The starting design is a 124-residue nanobody that sits with its CDR3 along a strand of the target, a DUF397 domain-containing protein from Thermomonosporaceae. All structures and outcomes described here are computed predictions that no experiment has verified.

Target: MKNARTAELERDFPAWMVWVSRQGACWGAVRRDPKSNLTPTVIADSEDELRAALAVQPSGGELSR

Starting design: EVQLVESGGGLVQPGGSLRLSCAASGFTFSDYKMSWVRQAPGKGLEWIGRISKDGTTAYNPSLESLVTISRDNSKNTLYLQMNSLRAEDTATYYCARTDSKVIIITNDRGEAVWGQGTTVTVSS

Structure prediction before any mutation:
């Protein structure tokens, strides 16, 4: 599902589509760009863990303001 | 010796349905969350979804309407039900035991335990 918190992550990491499970126990991000040499998917147990993982991903975290 | 063995793959016509199974052994199945992942020919790995030990599911939103993950802890078995299959659903399907708070799906299998996979072909 999408909400204000997933939208905030997408603004901070625009190369990624972000969602959260209905119970809030699973956060996911899929890279919008289909280029094969970049990490395509990150799944985390919390928003904070997903944010931290996206921040270290190539080009996704480095390109964002 | 943790083992995961997928089965139920095969040839199916477009619009068809298929249920995959993953038989688990060598660990206390009911204590772990489990995931399904697939890889289409020439593509990277795609996370399908996960099921927690209490049966709570989370899905890749692009697939959520087409798939259902379930588990039967009395049989140590994980299931993936797929409906309305299309040619783009042709892939090798893997089950995985995922212990980490963060799962990074890459072109190589970085997860702790993976099965060998079962192949689904959607073609007329």

Numbering is sequential along each chain, and residues belong to the binder unless marked as the target's. In CDR3, Lys101, Ile103 and Ile105 pair backbone to backbone with target Asp45, Ile43 and Thr41, while Ile104 rests on target Val42. Lys33 and Arg50 form salt bridges with target Asp45, as Glu64 does with target Arg22. Framework Trp47 covers target Trp19, Thr41 and Ile43.

The variant with valine in place of Thr57 and serine in place of Thr106 is expected to bind about as well as the starting design, which remains the running best. Position 57 in CDR2 makes no lasting contact either way, and position 106 in CDR3 only grazes the target. Arg50 loses its contacts with target Ala25 and Cys26 at no evident net cost.

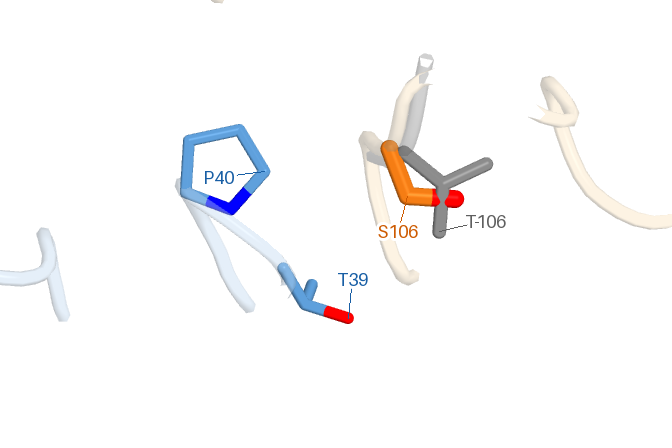
Serine in place of Thr106 near target Thr39 and Pro40, with the old side chain gray, the new orange and target residues blue. These views use one predicted model apiece and draw its polar contacts as dashes; some don't hold up in repeat predictions, and the text doesn't count them.

Swap in methionine in place of Arg50 and isoleucine in place of Ala58, both in CDR2, and predicted binding weakens. The original residues both touch target Cys26, and Arg50 also pairs with target Asp45. The variant cannot be placed reliably, so lost charge and crowding are only possible explanations.

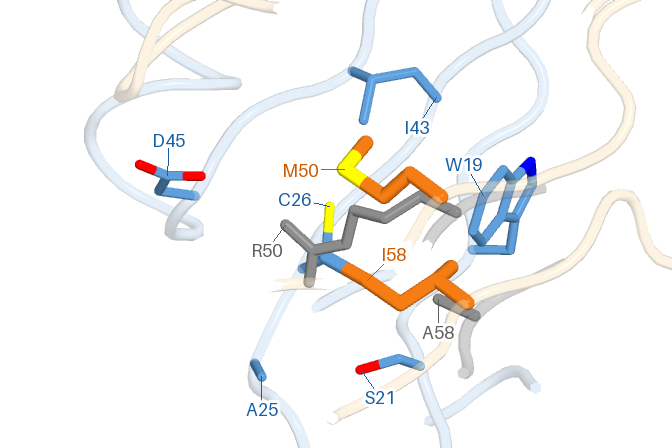
Ile58 and Met50 replacing alanine and arginine, with target Trp19, Cys26 and Asp45.

With phenylalanine in place of both Tyr59 and Ile103, predicted binding is much stronger, and this variant becomes the running best. Position 59 in CDR2 still brushes target Trp19, and position 103 keeps its backbone hydrogen bond with target Ile43. An aromatic ring may suit that nonpolar neighbor, but the unchanged contacts do not explain the gain.

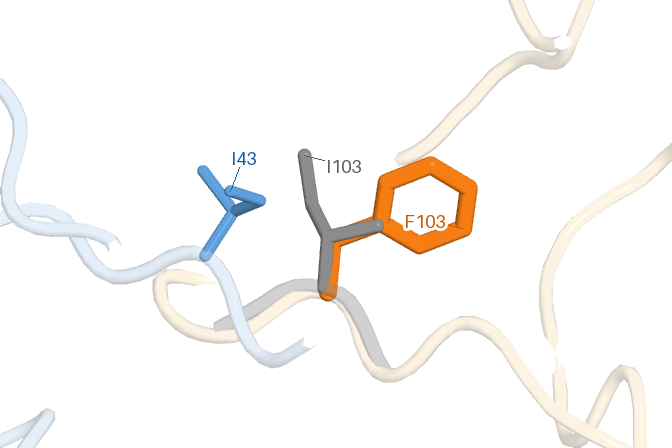
Phenylalanine in place of Ile103, beside target Ile43.

On this prediction, leucine in place of Ile104 and valine in place of Ile105 would make binding stronger, and both are carried forward. Leu104 still lies against target Val42, and Val105 retains both packing and backbone pairing with target Thr41. The pair may simply fit the same surface better.

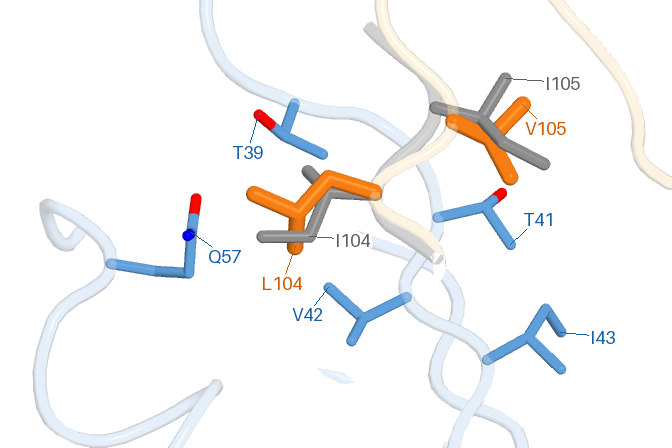
Val105 and Leu104 replacing isoleucines, with target Thr41, Val42 and Ile43.

Per the model, lysine in place of Val102 with glutamine in place of Phe103 probably impairs recognition severely. Val102 had nestled against Glu49 and Ala53 on a target helix, and Phe103 had paired with target Ile43. No dependable arrangement emerges, perhaps because polar side chains suit this largely nonpolar patch poorly.

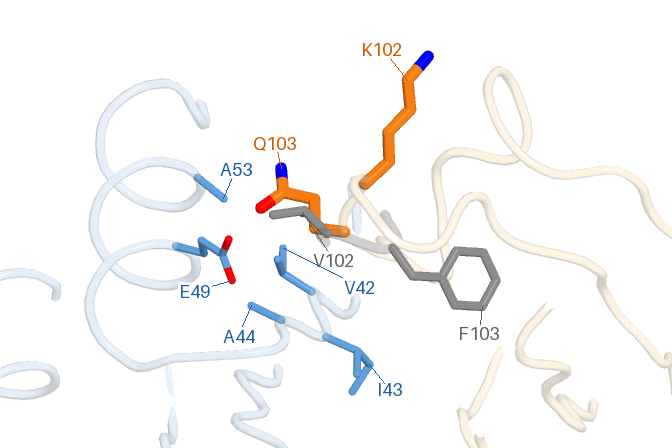
Gln103 and Lys102 replacing phenylalanine and valine, overlaid on the earlier pose, with target Ile43, Glu49 and Ala53.

As a variant of the running best, the design with glycine in place of Lys101 and leucine in place of Phe103 is a much weaker predicted binder. Both backbone hydrogen bonds survive, but glycine gives up the lysine's packing and its salt bridge with target Glu49. That loss cannot be separated from removal of the ring at 103.

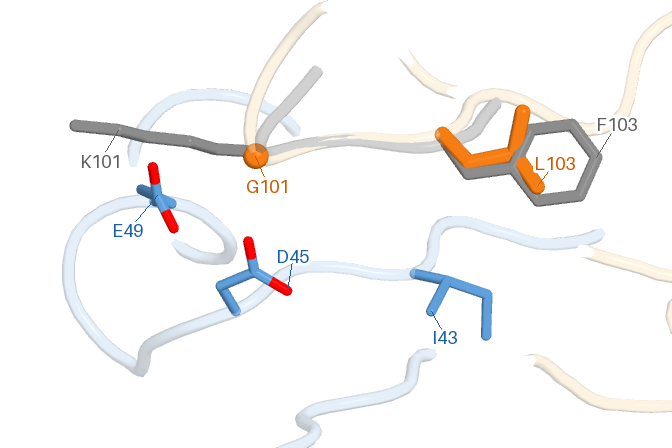
Gly101 and Leu103 replacing lysine and phenylalanine, with target Ile43, Asp45 and Glu49.

The variant with arginine in place of Lys33 in CDR1 and lysine in place of Arg50 is predicted to bind less avidly than the running best. Both salt bridges to target Asp45 persist, but Lys50 lacks arginine's hydrogen bond to the backbone of target Ala25. Side-chain geometry therefore seems to matter as well as charge.

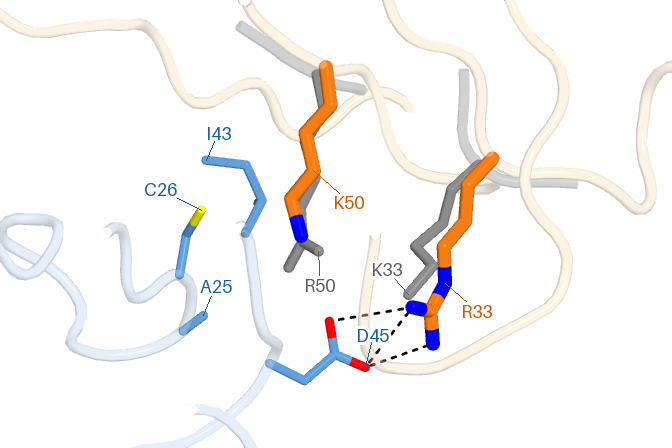
Lys50 and Arg33 replacing arginine and lysine, with target Ala25, Cys26 and Asp45.

Put arginine in place of both Lys101 and Phe103, and the nanobody is expected to end up a far weaker binder. Their backbone pairing with target Asp45 and Ile43 can no longer be assessed, because the variant's placement is uncertain. Position 101 keeps its charge, while a new charge beside target Ile43 is plausibly unfavorable.

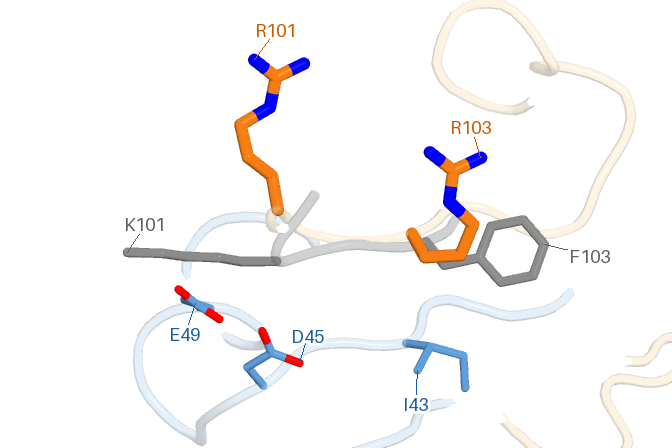
Arginines in place of Lys101 and Phe103, with target Ile43, Asp45 and Glu49.

With tyrosine in place of Phe59 and leucine in place of Phe103, modelled binding is much weaker than for the running best. The light touch on target Trp19 and the backbone bond to target Ile43 remain, leaving the drop unexplained. Leu103 has now appeared in two poor variants, which suggests that the ring matters.

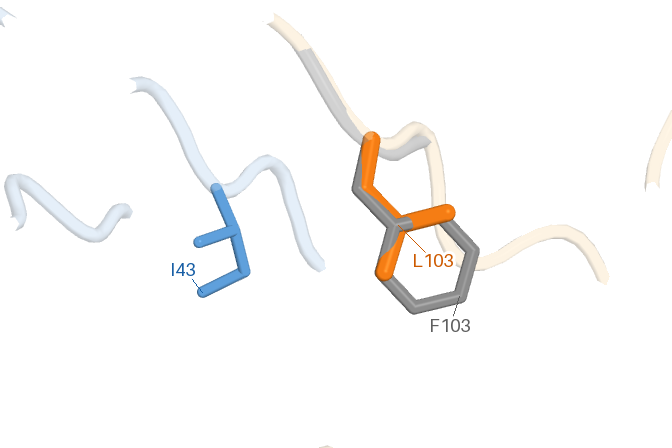
Leucine in place of Phe103, beside target Ile43.

Glycine in place of Lys101 and isoleucine in place of Val105 would, on this prediction, make binding much weaker. Gly101 still hydrogen-bonds to target Asp45 but loses the packing there and the salt bridge to target Glu49. Ile105 meets target Thr41 as valine does, although its extra bulk could contribute.

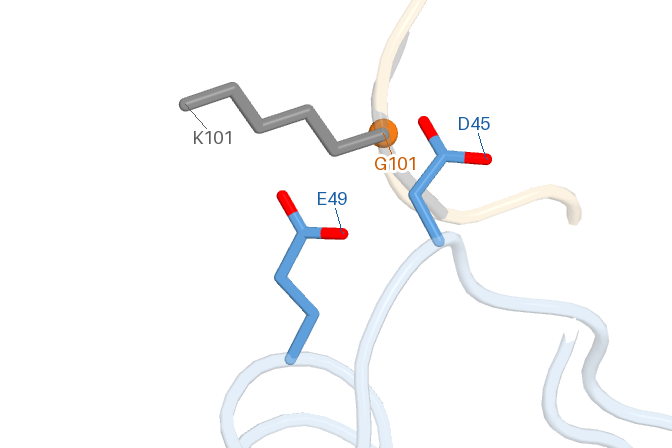
Glycine in place of Lys101, with target Asp45 and Glu49.

Per the model, tyrosine at 103 and methionine at 59, each in place of phenylalanine, probably impair recognition greatly. Both positions keep their contacts, but Trp47 loses one it had gained with target Cys26. The added hydroxyl may be unwelcome near target Ile43, though the methionine could also be responsible.

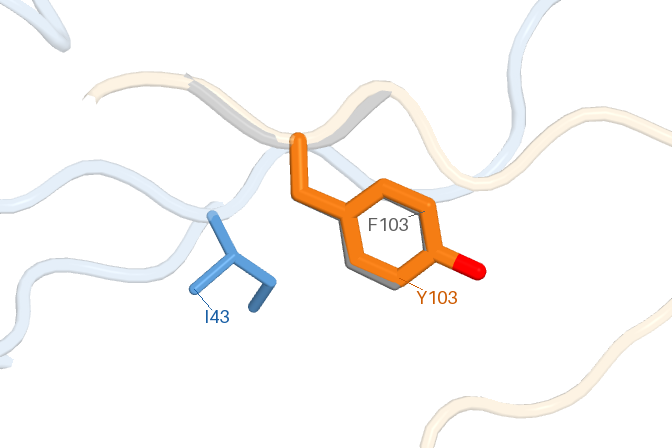
Tyrosine in place of Phe103, beside target Ile43.

As a variant of the running best, the design with tyrosine in place of both Lys101 and Thr106 is predicted to be a far weaker binder. Tyr101 preserves the backbone bond and packing but cannot form the salt bridge with target Glu49. Tyr106 still leans on target Thr39, while Trp47 parts from target Cys26, possibly because the larger rings shift the fit.

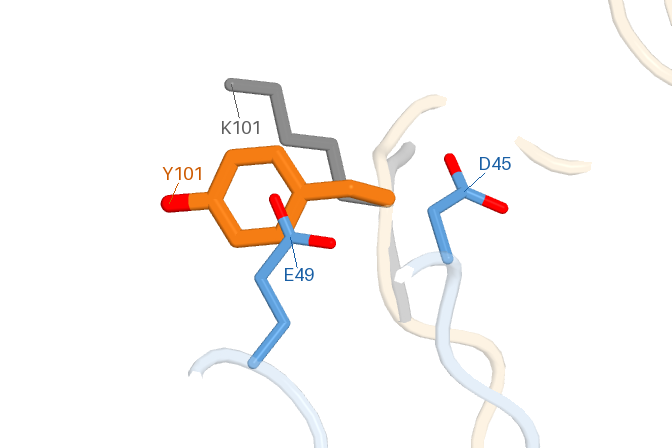
Tyrosine in place of Lys101, with target Asp45 and Glu49.

The variant with histidine in place of Thr98 and glycine in place of Lys101 is predicted to bind more avidly, and it becomes the running best. His98 in CDR3 just reaches target Ile43, where threonine had no stable contact, and Gly101 keeps only the backbone bond to target Asp45. Since Gly101 fared badly with other partners, His98 may be what helps, though so faint a contact explains little. The salt bridge to target Glu49 is evidently dispensable in this setting.

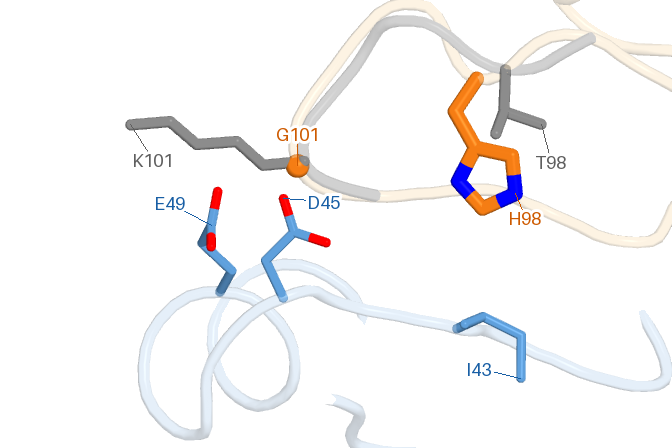
Gly101 and His98 replacing lysine and threonine, with target Ile43, Asp45 and Glu49.

Introduce asparagine in place of Ser100 and tyrosine in place of Val102, and the result is a weaker predicted binder. Tyr102 adds target Val42 and Ala44 to the helix contacts, but Asn100 loses serine's slight touch on target Asp45, and Gly101 loses its backbone bond there. The large ring may wedge the paired strands apart.

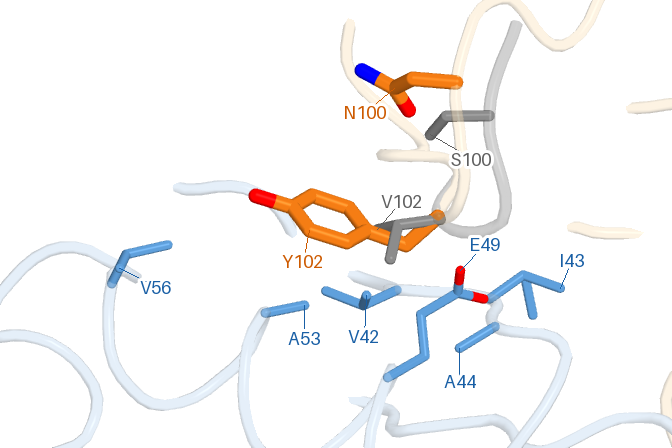
Tyr102 and Asn100 replacing valine and serine, with target Val42, Ala44, Glu49 and Ala53.

With leucine in place of Arg50 and valine in place of Gly101, computed binding is weaker than for the running best. Val101 gains packing against target Asp45 and Glu49. Leu50 still touches target Cys26 but forfeits the salt bridge to target Asp45 and the hydrogen bond to target Ala25, losses that probably outweigh the gain.

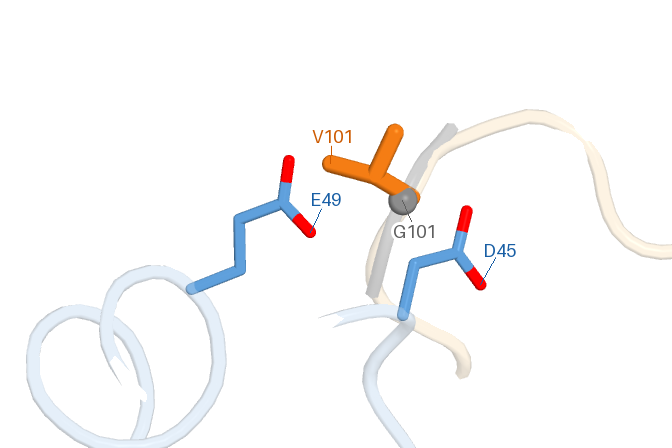
Valine in place of Gly101, with target Asp45 and Glu49.

On this prediction, valine in place of Leu104 and tryptophan in place of Asn107 would weaken binding. The shorter Val104 contacts target Thr39 instead of target Val42. Trp107, further along CDR3, drops asparagine's hydrogen bond to the backbone of target Ser36 and finds no steady partner. Either loss could account for the result.

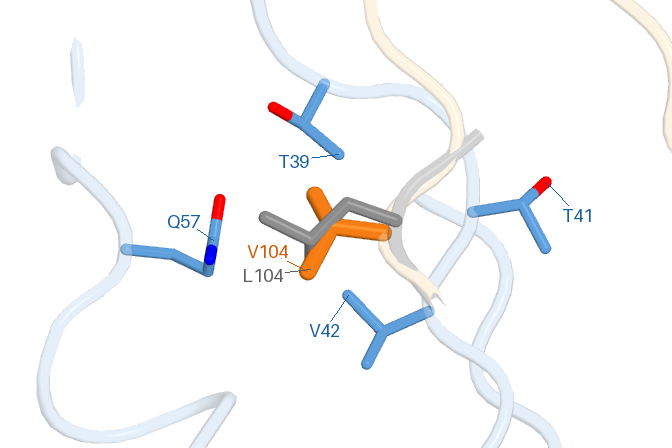
Valine in place of Leu104, with target Thr39, Thr41, Val42 and Gln57.

Per the model, leucine in place of Phe103 with isoleucine in place of Leu104 probably impairs recognition sharply. Ile104 stays on target Val42, but Leu103 lacks the packing that Phe103 now makes against target Ile43. Gly101 also loses its bond to target Asp45, and Val102 its contact with target Glu49, suggesting that the neighboring stretch loosens.

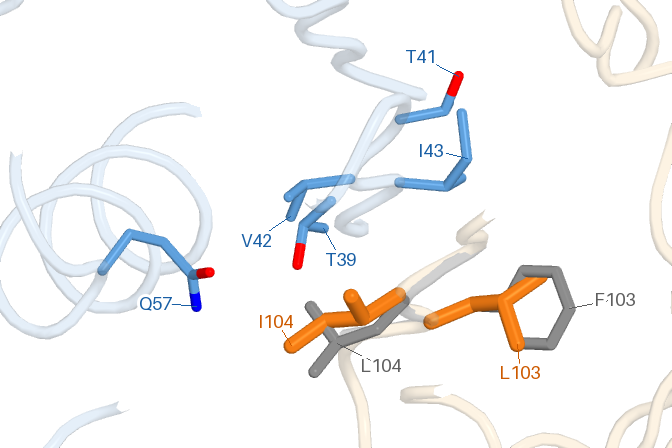
Ile104 and Leu103 replacing leucine and phenylalanine, with target Thr41, Val42 and Ile43.

As a variant of the running best, the design with isoleucine in place of Thr56 and proline in place of Asn107 is a stronger predicted binder, and both mutations are kept. Position 56 in CDR2 skims target Gln23 as before. Pro107 trades the hydrogen bond to target Ser36 for nonpolar contact with target Leu38 and may stiffen the loop, although its effect is not isolated.

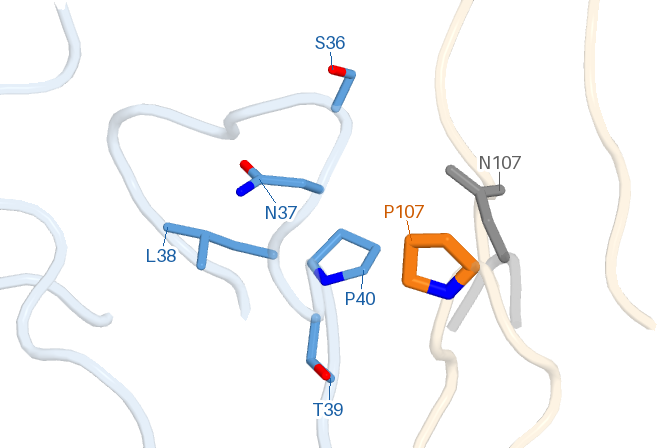
Proline in place of Asn107, with target Ser36, Asn37 and Leu38.

This last variant is the best overall, with a confidently modelled interface and far stronger predicted binding than the start. It carries Ile56, Phe59, His98, Gly101, Phe103, Leu104, Val105 and Pro107.

Final design: EVQLVESGGGLVQPGGSLRLSCAASGFTFSDYKMSWVRQAPGKGLEWIGRISKDGITAFNPSLESLVTISRDNSKNTLYLQMNSLRAEDTATYYCARHDSGVFLVTPDRGEAVWGQGTTVTVSS

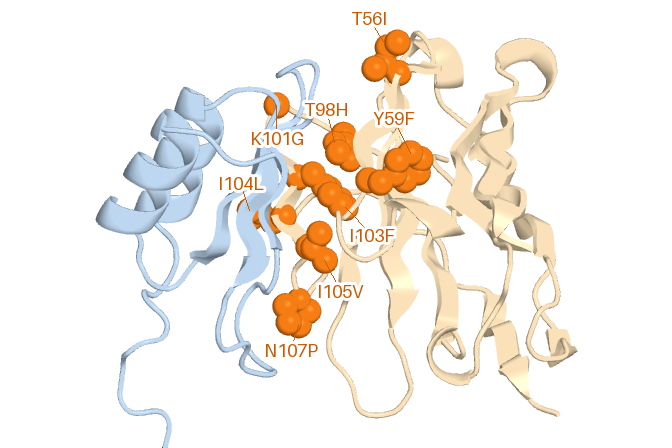
The final complex, with the target pale blue, the binder pale orange and side chains that differ from the start as orange spheres.

The predictions favor a CDR3 whose backbone at 101, 103 and 105 pairs with target Asp45, Ile43 and Thr41, supported by nonpolar side chains of suitable size. These are a compact valine at 102 against the target helix, phenylalanine at 103 on target Ile43, leucine at 104 on target Val42, valine at 105 on target Thr41 and proline at 107 on target Leu38. They also favor keeping Lys33 and Arg50 around target Asp45, with Trp47 over target Trp19 and Ile43. Glycine at 101 is favored only alongside His98.

Variants that replace Phe103 or Arg50, put lysine or tyrosine at 102, or shorten Leu104 are all predicted to bind less well. Because every mutation comes paired with another, these preferences are firmer for the combinations than for any single residue.